# Tuning a nanobody against an ASCH domain protein

The starting design is a nanobody that meets its target, an ASCH domain-containing protein from an unclassified Roseateles, with both its loops and its framework. All structures here are computed, and each effect on binding is a model's judgment of the interface rather than a measurement.

Target sequence: MDPNSEFALDQSFTALAVLSPAGKLIAQGRHRLELRSWCPPQLPLRDLLIIESRRQVASEDQLDPEAAGVALVDVLSVEPWPSAPGMYGWRLGNVRPITPKLSPLPARGGLYTICLSSLAETAVT

Starting nanobody: QVQLVESGGGLVQVGGSLRLSCVVSGSVPSNPDMGWYRQAPGKRREMVADIFSDGDKDYAGSVKGRFTISRDNAKKTSYLQMNNVKPEDTGVYYCRLFEIIDYWGQGTQVTVSS

Residues are numbered sequentially along each chain, without an antibody numbering scheme. The binder's framework rests against target Leu19 and forms hydrogen bonds to the backbone of Ser20, Arg54, Gln56 and Leu63. In CDR1, Asp33 pairs with target Arg30. CDR2 and CDR3 lie across the target's Pro21 and the helix just after it, with CDR3 reaching on to Trp81. Every mutation is in the binder, and each variant is built on and compared with the current lead, initially this design.

## Asp50→Tyr/Asp56→Arg/Asp58→Arg

In CDR2, Asp50 rests against target Pro21, while Asp56 and Asp58 form salt bridges with target Lys24 and Arg54. Does this variant retain, exceed or fall short of the lead's predicted binding?

It falls short, and the model finds no reliable placement. Two acids facing positive residues have become positive themselves, so repulsion is a likely contributor.

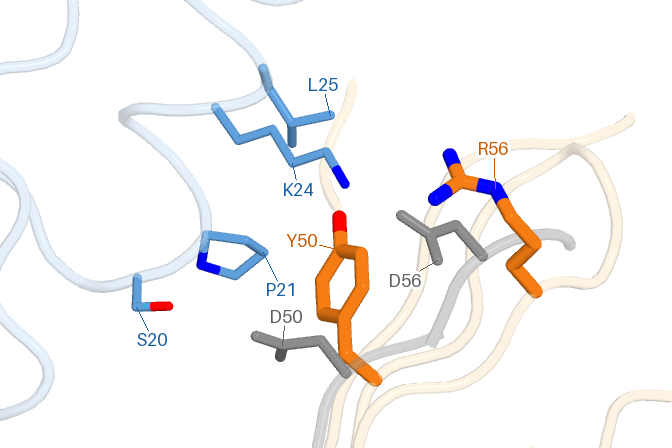
Asp50→Tyr and Asp56→Arg near target Pro21 and Lys24, with old side chains gray, new ones orange and target residues blue. Here and below, any dashes link polar atoms that lie close in one sampled model; the description keeps to bonds found in a majority of the models.

## Phe98→Gln/Glu99→His

In CDR3, Phe98 lies against target Pro21 and Leu25, and Glu99 grazes target His31. What is the predicted consequence for binding?

Decline. The complex has no dependable geometry. Polar glutamine may cover this nonpolar patch poorly, though the two mutations cannot be separated.

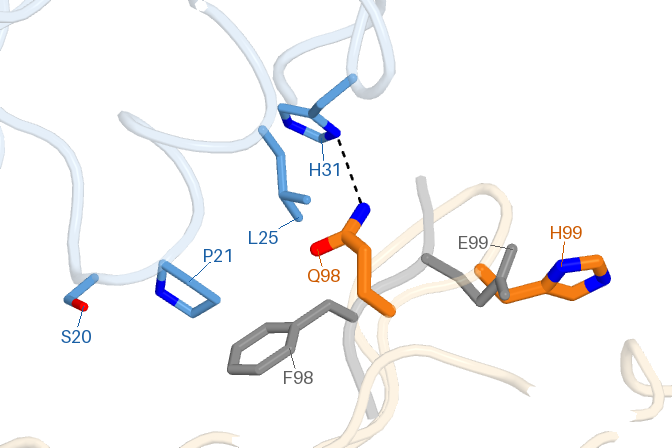
Phe98→Gln and Glu99→His near target Pro21, Leu25 and His31.

## Ile100→Leu

Ile100 in CDR3 touches target Leu33 and Trp81. Would leucine hurt the binder's grip?

No, binding is predicted to hold steady. Leu100 keeps Leu33 but loses Trp81, suggesting that a similar hydrophobic side chain suffices. The lead stays unchanged.

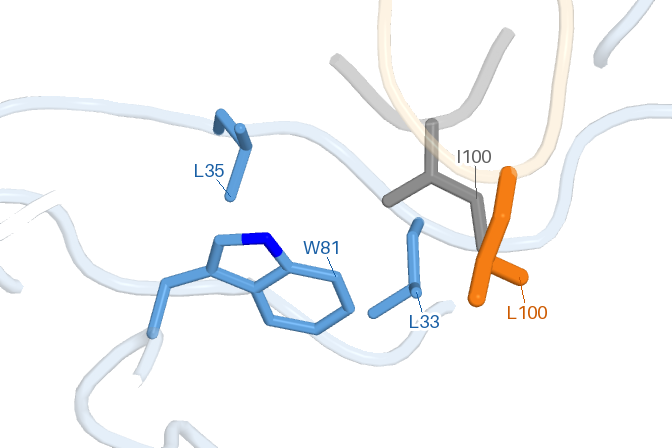
Ile100→Leu beside target Leu33, Leu35 and Trp81.

## Phe52→Tyr/Ser53→Phe/Asp54→Ala

Phe52 covers target Pro21, Lys24 and Leu25, Ser53 hydrogen-bonds to target Arg30, and Asp54 has no lasting partner. Do these CDR2 mutations hurt or help?

They hurt predicted binding, leaving the placement uncertain. Phenylalanine cannot make serine's hydrogen bond and may crowd its neighbors, but any of the mutations could contribute.

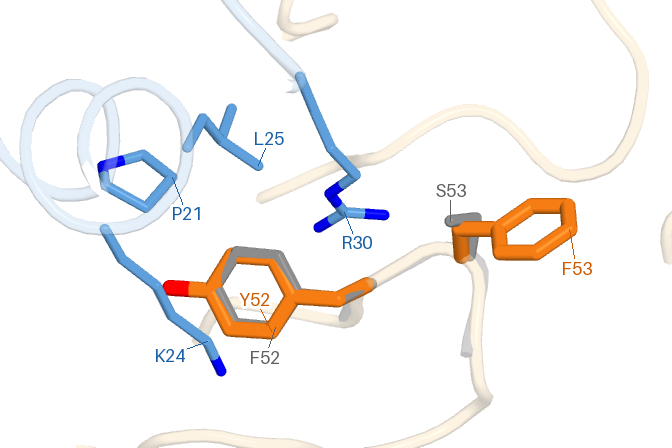
Phe52→Tyr and Ser53→Phe laid onto the earlier design's pose, near target Pro21, Lys24, Leu25 and Arg30.

## Ser53→Pro/Phe98→Leu/Ile100→Val

Ser53 bonds to target Arg30, Phe98 meets target Pro21 and Leu25, and Ile100 meets target Leu33 and Trp81. Is it true that this variant no longer binds as well as the lead?

True, it is predicted to bind less well, with no trustworthy arrangement. Proline removes a hydroxyl and constrains CDR2 while both CDR3 side chains shrink, and these costs may add up.

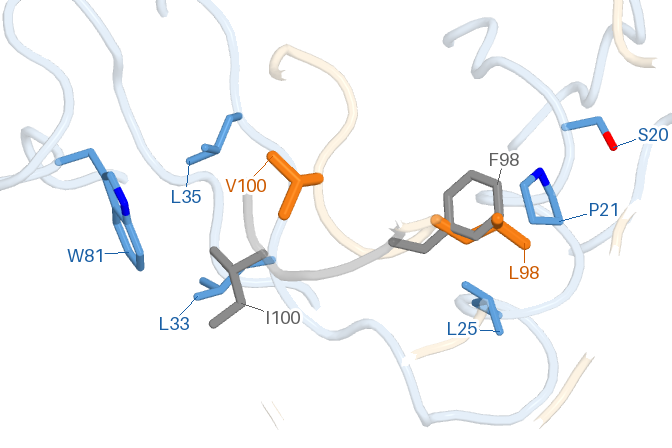
Phe98→Leu and Ile100→Val laid onto the earlier design's pose, near target Pro21, Leu25, Leu33 and Trp81.

## Asp58→Tyr

Asp58 pairs with target Arg54. If the lead acquires tyrosine here, which way does predicted binding move?

Downward, most likely. This mutation alone leaves the model unsure where the binder sits, suggesting that a neutral ring cannot replace the charge pair.

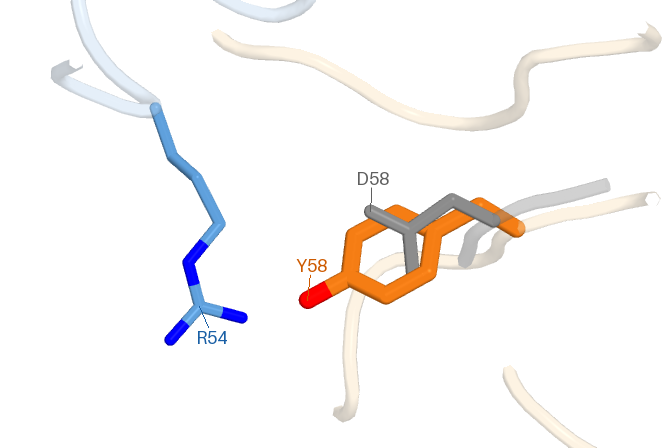
Asp58→Tyr beside target Arg54.

## Asp58→Glu/Ile101→Asp

Asp58 bridges to target Arg54, and Ile101 in CDR3 nestles against target Leu35 and Trp81. Does this pair match, beat or trail the lead?

It trails in predicted binding and has no settled position. Glutamate keeps the charge but changes its reach, while Asp101 would bring a charge to a hydrophobic surface. Either could be responsible.

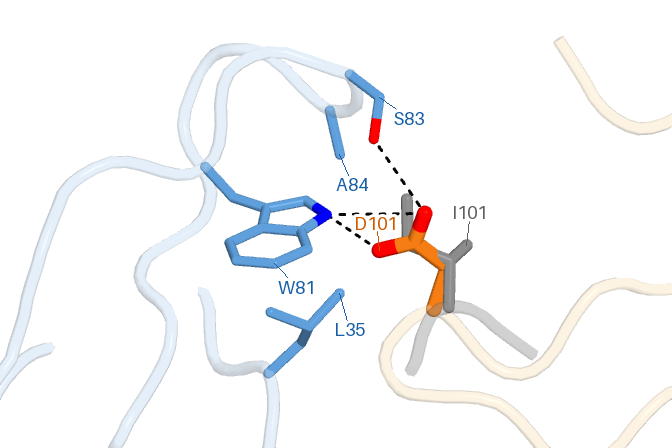
Ile101→Asp near target Leu35 and Trp81.

## Asp50→Glu/Asp58→Thr/Phe98→His

Asp50 touches target Pro21, Asp58 pairs with target Arg54, and Phe98 lies on target Pro21 and Leu25. What verdict describes the expected effect on binding?

Decline, with no convincing complex. Losing the acid at 58 and putting a more polar ring at 98 are both plausible causes.

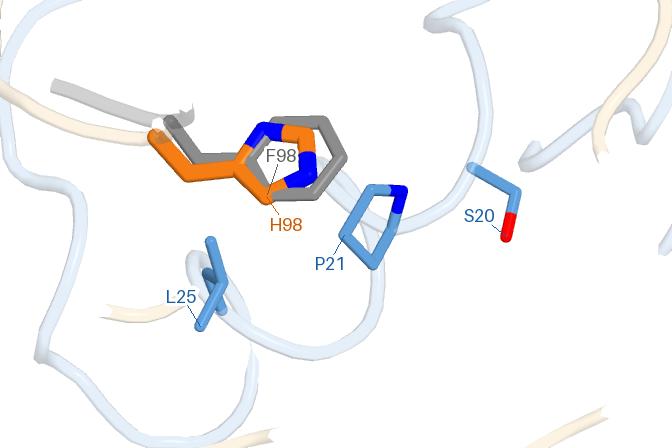
Phe98→His near target Ser20, Pro21 and Leu25.

## Asp56→Trp

Asp56 forms a salt bridge with target Lys24. Would tryptophan loosen the binder's hold?

Yes, it is predicted to weaken binding, and the placement becomes unreliable. The large ring apparently cannot compensate for the missing negative charge.

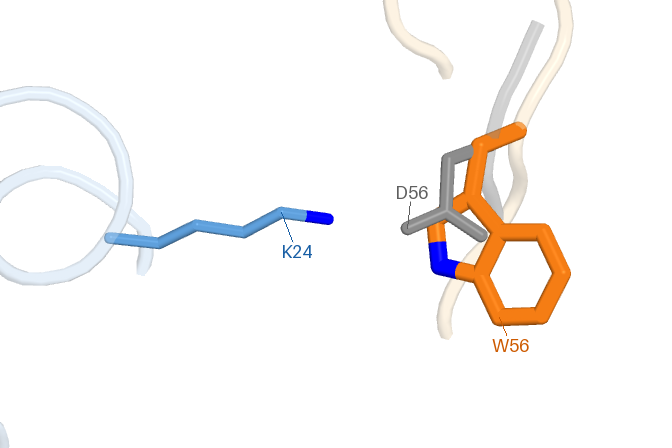
Asp56→Trp beside target Lys24.

## Ile101→Pro

Ile101 sits against target Leu35 and Trp81. Does proline help or hurt?

It helps predicted binding greatly, and this variant becomes the current lead. Pro101 keeps Trp81 but gives up close contact with Leu35, while binder Ile100 gains target His31. That small exchange hardly explains the gain, so proline may work by stiffening CDR3 in a suitable shape.

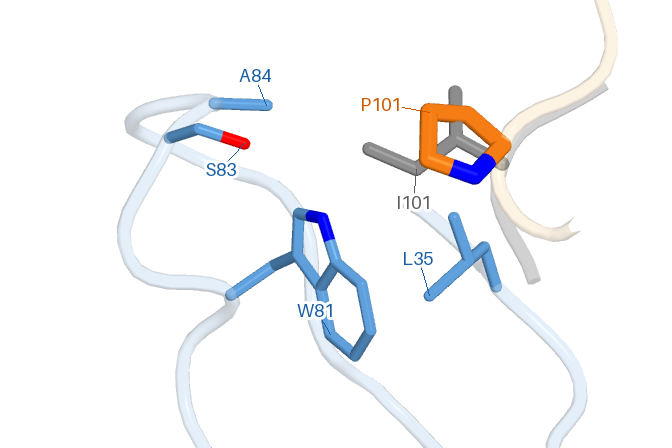
Ile101→Pro near target Leu35 and Trp81.

## Asp50→Phe/Tyr59→Asp/Phe98→Tyr

Asp50 touches target Pro21, and Tyr59's backbone hydrogen-bonds to target Arg54. Phe98 now contacts target Pro21, Ala22, Leu25 and His31. True or false: does this variant bind less well than the lead?

False; it is predicted to bind far better and becomes the lead. Phe50 lies against Pro21, Tyr98 keeps Ala22, Leu25 and His31, and Asp59 has no stable contact. Binder Pro101 eases away from Trp81. An aromatic ring plausibly suits Pro21 better than an acid, though this variant cannot apportion the credit.

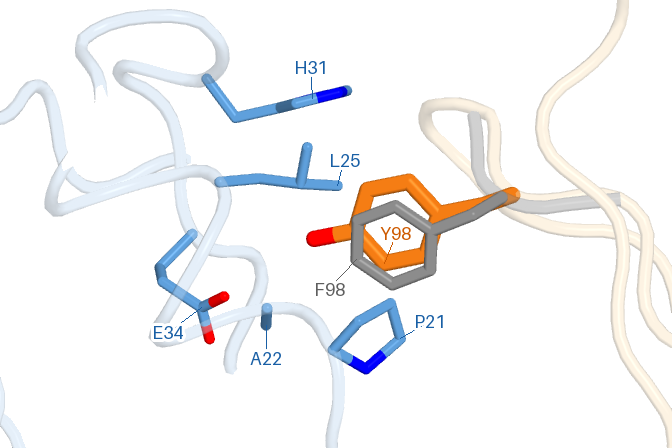
Phe98→Tyr among target Pro21, Ala22, Leu25 and His31.

## Asp59→Tyr

Asp59 makes no lasting contact with the target. If tyrosine returns, where does predicted binding go?

Probably nowhere; it stays flat, and the lead keeps Asp59. Tyr59 finds no partner either, which suggests that the preceding gain comes from Phe50, Tyr98 or both.

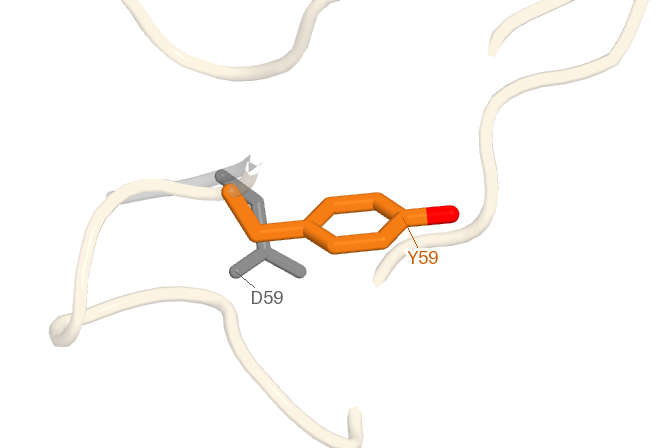
Asp59→Tyr, with no target residue close enough to be drawn.

## Ile100→Val

In the current lead, Ile100 contacts target Leu33, Leu35 and Trp81. Does valine retain, exceed or fall short of the lead's predicted binding?

It retains it. Val100 reaches the same residues, so isoleucine's extra carbon seems dispensable. The lead stays as it is.

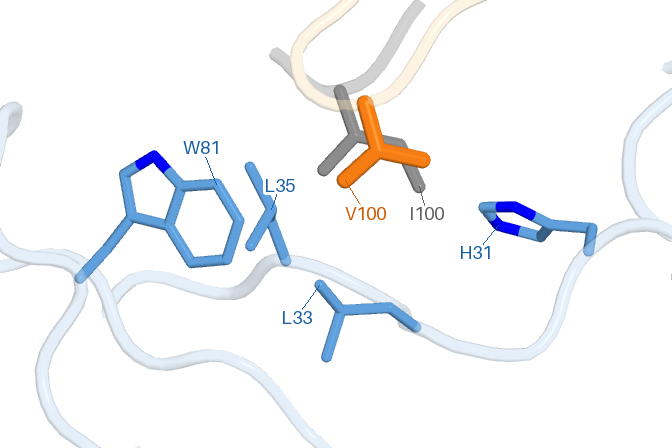
Ile100→Val near target Leu33, Leu35 and Trp81.

## Asp56→Tyr/Pro101→Val

Asp56 pairs with target Lys24, while Pro101 only brushes target Leu35, Trp81 and Ser83. What happens to predicted binding?

Decline, and a steep one. Tyr56 merely skims Lys24. Val101 settles against Leu35 and Trp81, but binder Ile100 loses Leu33 and Leu35. The missing salt bridge and a looser loop probably outweigh valine's closer fit.

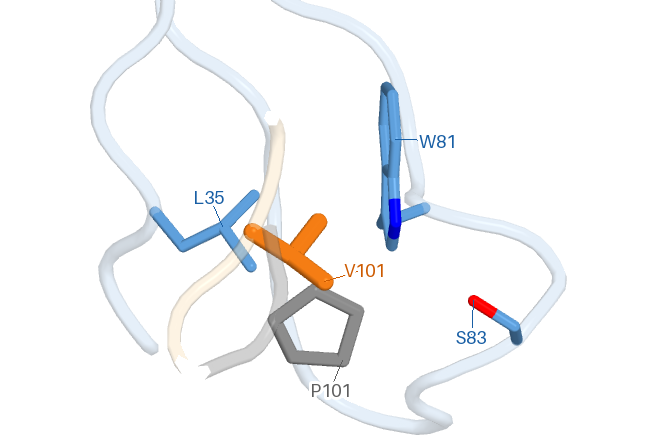
Pro101→Val near target Leu35, Trp81 and Ser83.

## Phe52→Trp/Tyr98→Val/Ile100→Trp

Phe52 covers target Pro21, Lys24 and Leu25. Tyr98 meets target Ala22, Leu25 and His31, and Ile100 meets target Leu33, Leu35 and Trp81. Would these mutations hurt the grip?

Yes, they are predicted to weaken it greatly. Trp52 trades Pro21 for Arg30, Val98 loses His31, and Trp100 finds no steady contact. Binder Pro101 gains Leu35 and Trp81, but Asp56 loses its bridge to Lys24. The tryptophans may be too bulky and the valine too short.

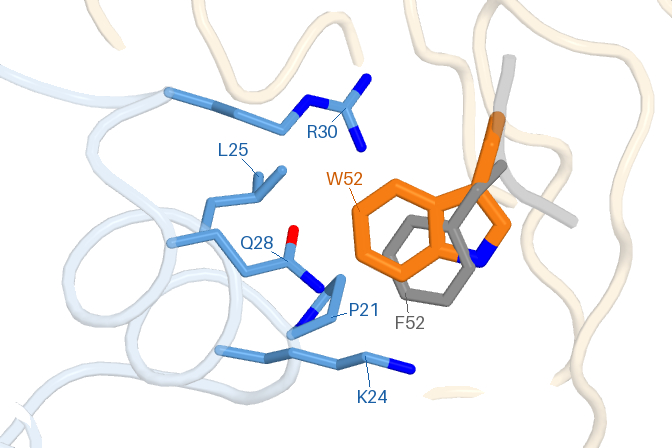
Phe52→Trp near target Pro21, Lys24, Leu25 and Arg30.

## Phe52→Leu/Asp54→Tyr/Asp56→Tyr

Phe52 rests on target Pro21, Lys24 and Leu25, binder Asp54 has no regular partner, and Asp56 bridges to Lys24. Does this combination hurt or help?

It hurts predicted binding badly, and no credible arrangement emerges. Losing the Lys24 salt bridge is again a likely factor, perhaps compounded by losing the ring at 52.

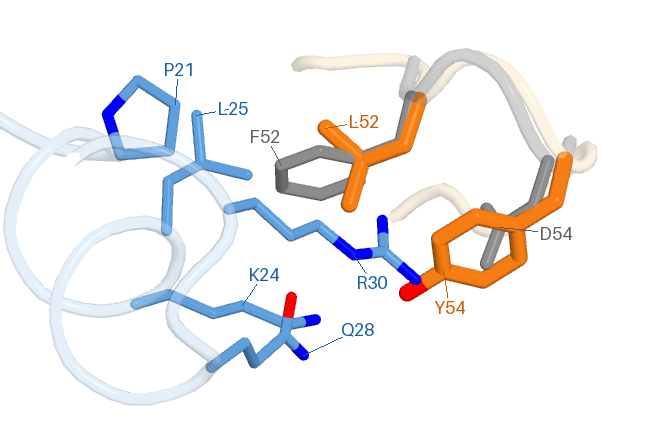
Phe52→Leu and Asp54→Tyr laid onto the earlier design's pose, near target Pro21, Lys24, Leu25 and Arg30.

## Phe50→Leu/Phe52→Tyr/Tyr98→Asp

Phe50 and Phe52 both touch target Pro21, with Phe52 extending to Lys24 and Leu25. Tyr98 contacts target Ala22, Leu25 and His31. Is it true that this variant binds less well than the lead?

True, according to the prediction. Leu50 keeps Pro21, Tyr52 keeps Pro21 and Lys24, and Asp98 reaches only Pro21. Neither 52 nor 98 now covers Leu25, which may explain the drop.

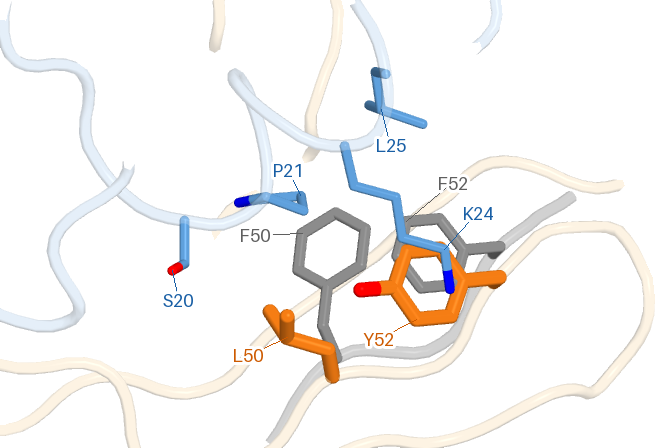
Phe52→Tyr and Phe50→Leu near target Pro21, Lys24 and Leu25.

## Ile100→Val/Asp102→Ser

Ile100 lies against target Leu33, Leu35 and Trp81, while Asp102 in CDR3 has no stable target contact. If the lead acquires both mutations, which way does predicted binding move?

Upward, most likely, and this variant takes the lead. Val100 keeps Leu33 and Leu35, binder Pro101 gains Leu35 and Trp81, and the backbone of binder Met47 adds a hydrogen bond to target Arg54. Ser102 has no steady partner. Since valine alone changes little, serine may help the loop settle, by itself or together with valine.

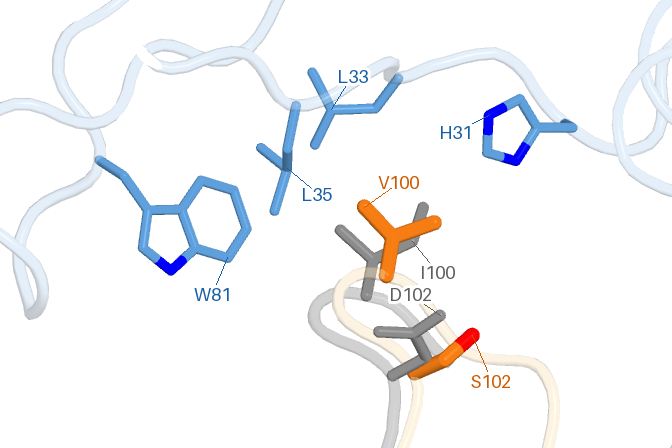
Ile100→Val and Asp102→Ser near target His31, Leu33, Leu35 and Trp81.

## What this target wants from a binder

The best design overall carries Asp50→Phe/Tyr59→Asp/Phe98→Tyr/Ile100→Val/Ile101→Pro/Asp102→Ser. It is predicted to bind far better than the starting design, with a confidently modelled interface.

Final nanobody: QVQLVESGGGLVQVGGSLRLSCVVSGSVPSNPDMGWYRQAPGKRREMVAFIFSDGDKDDAGSVKGRFTISRDNAKKTSYLQMNNVKPEDTGVYYCRLYEVPSYWGQGTQVTVSS

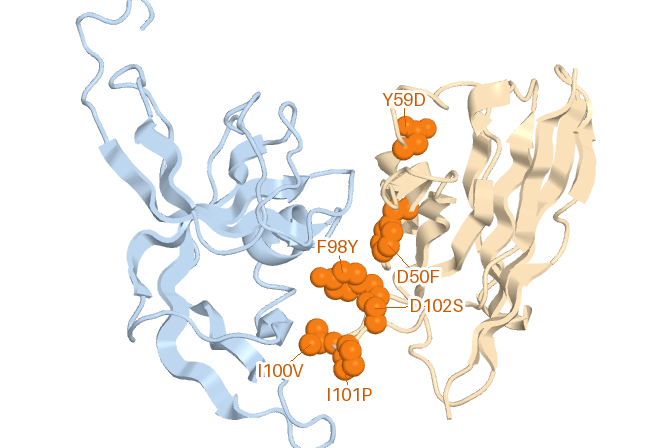
The whole final complex, with the target pale blue, the binder pale orange and side chains that differ from the start as orange spheres.

The predictions favor aromatic cover over the target's Pro21 and the adjoining helix. Binder Phe50, Phe52 and Tyr98 provide it, and in the final model Tyr98 also hydrogen-bonds to target His31. Variants with nonaromatic residues at 98, or any replacement at 52, all fare worse, though always alongside other mutations.

At target Leu33, Leu35 and Trp81, the predictions favor a modest aliphatic side chain at binder position 100 and proline at 101. Tryptophan at 100 and aspartate at 101 appear only in poorer variants. Serine at 102 may help indirectly, while 59 accepts aspartate or tyrosine.

The predictions also favor acids facing the target's positive residues: binder Asp56 against Lys24, and the never-mutated Asp33 against Arg30. Every variant that replaces Asp56 or Asp58 declines, so both are best kept, although framework Glu46 is what pairs with target Arg54 and Arg55 in the final model. The framework's hydrogen bonds, from Tyr37, Arg44, Arg45 and Met47, persist in the final design. The main things to avoid are trading the paired acids for bulky or positive residues and uncovering the nonpolar patch around target Leu25.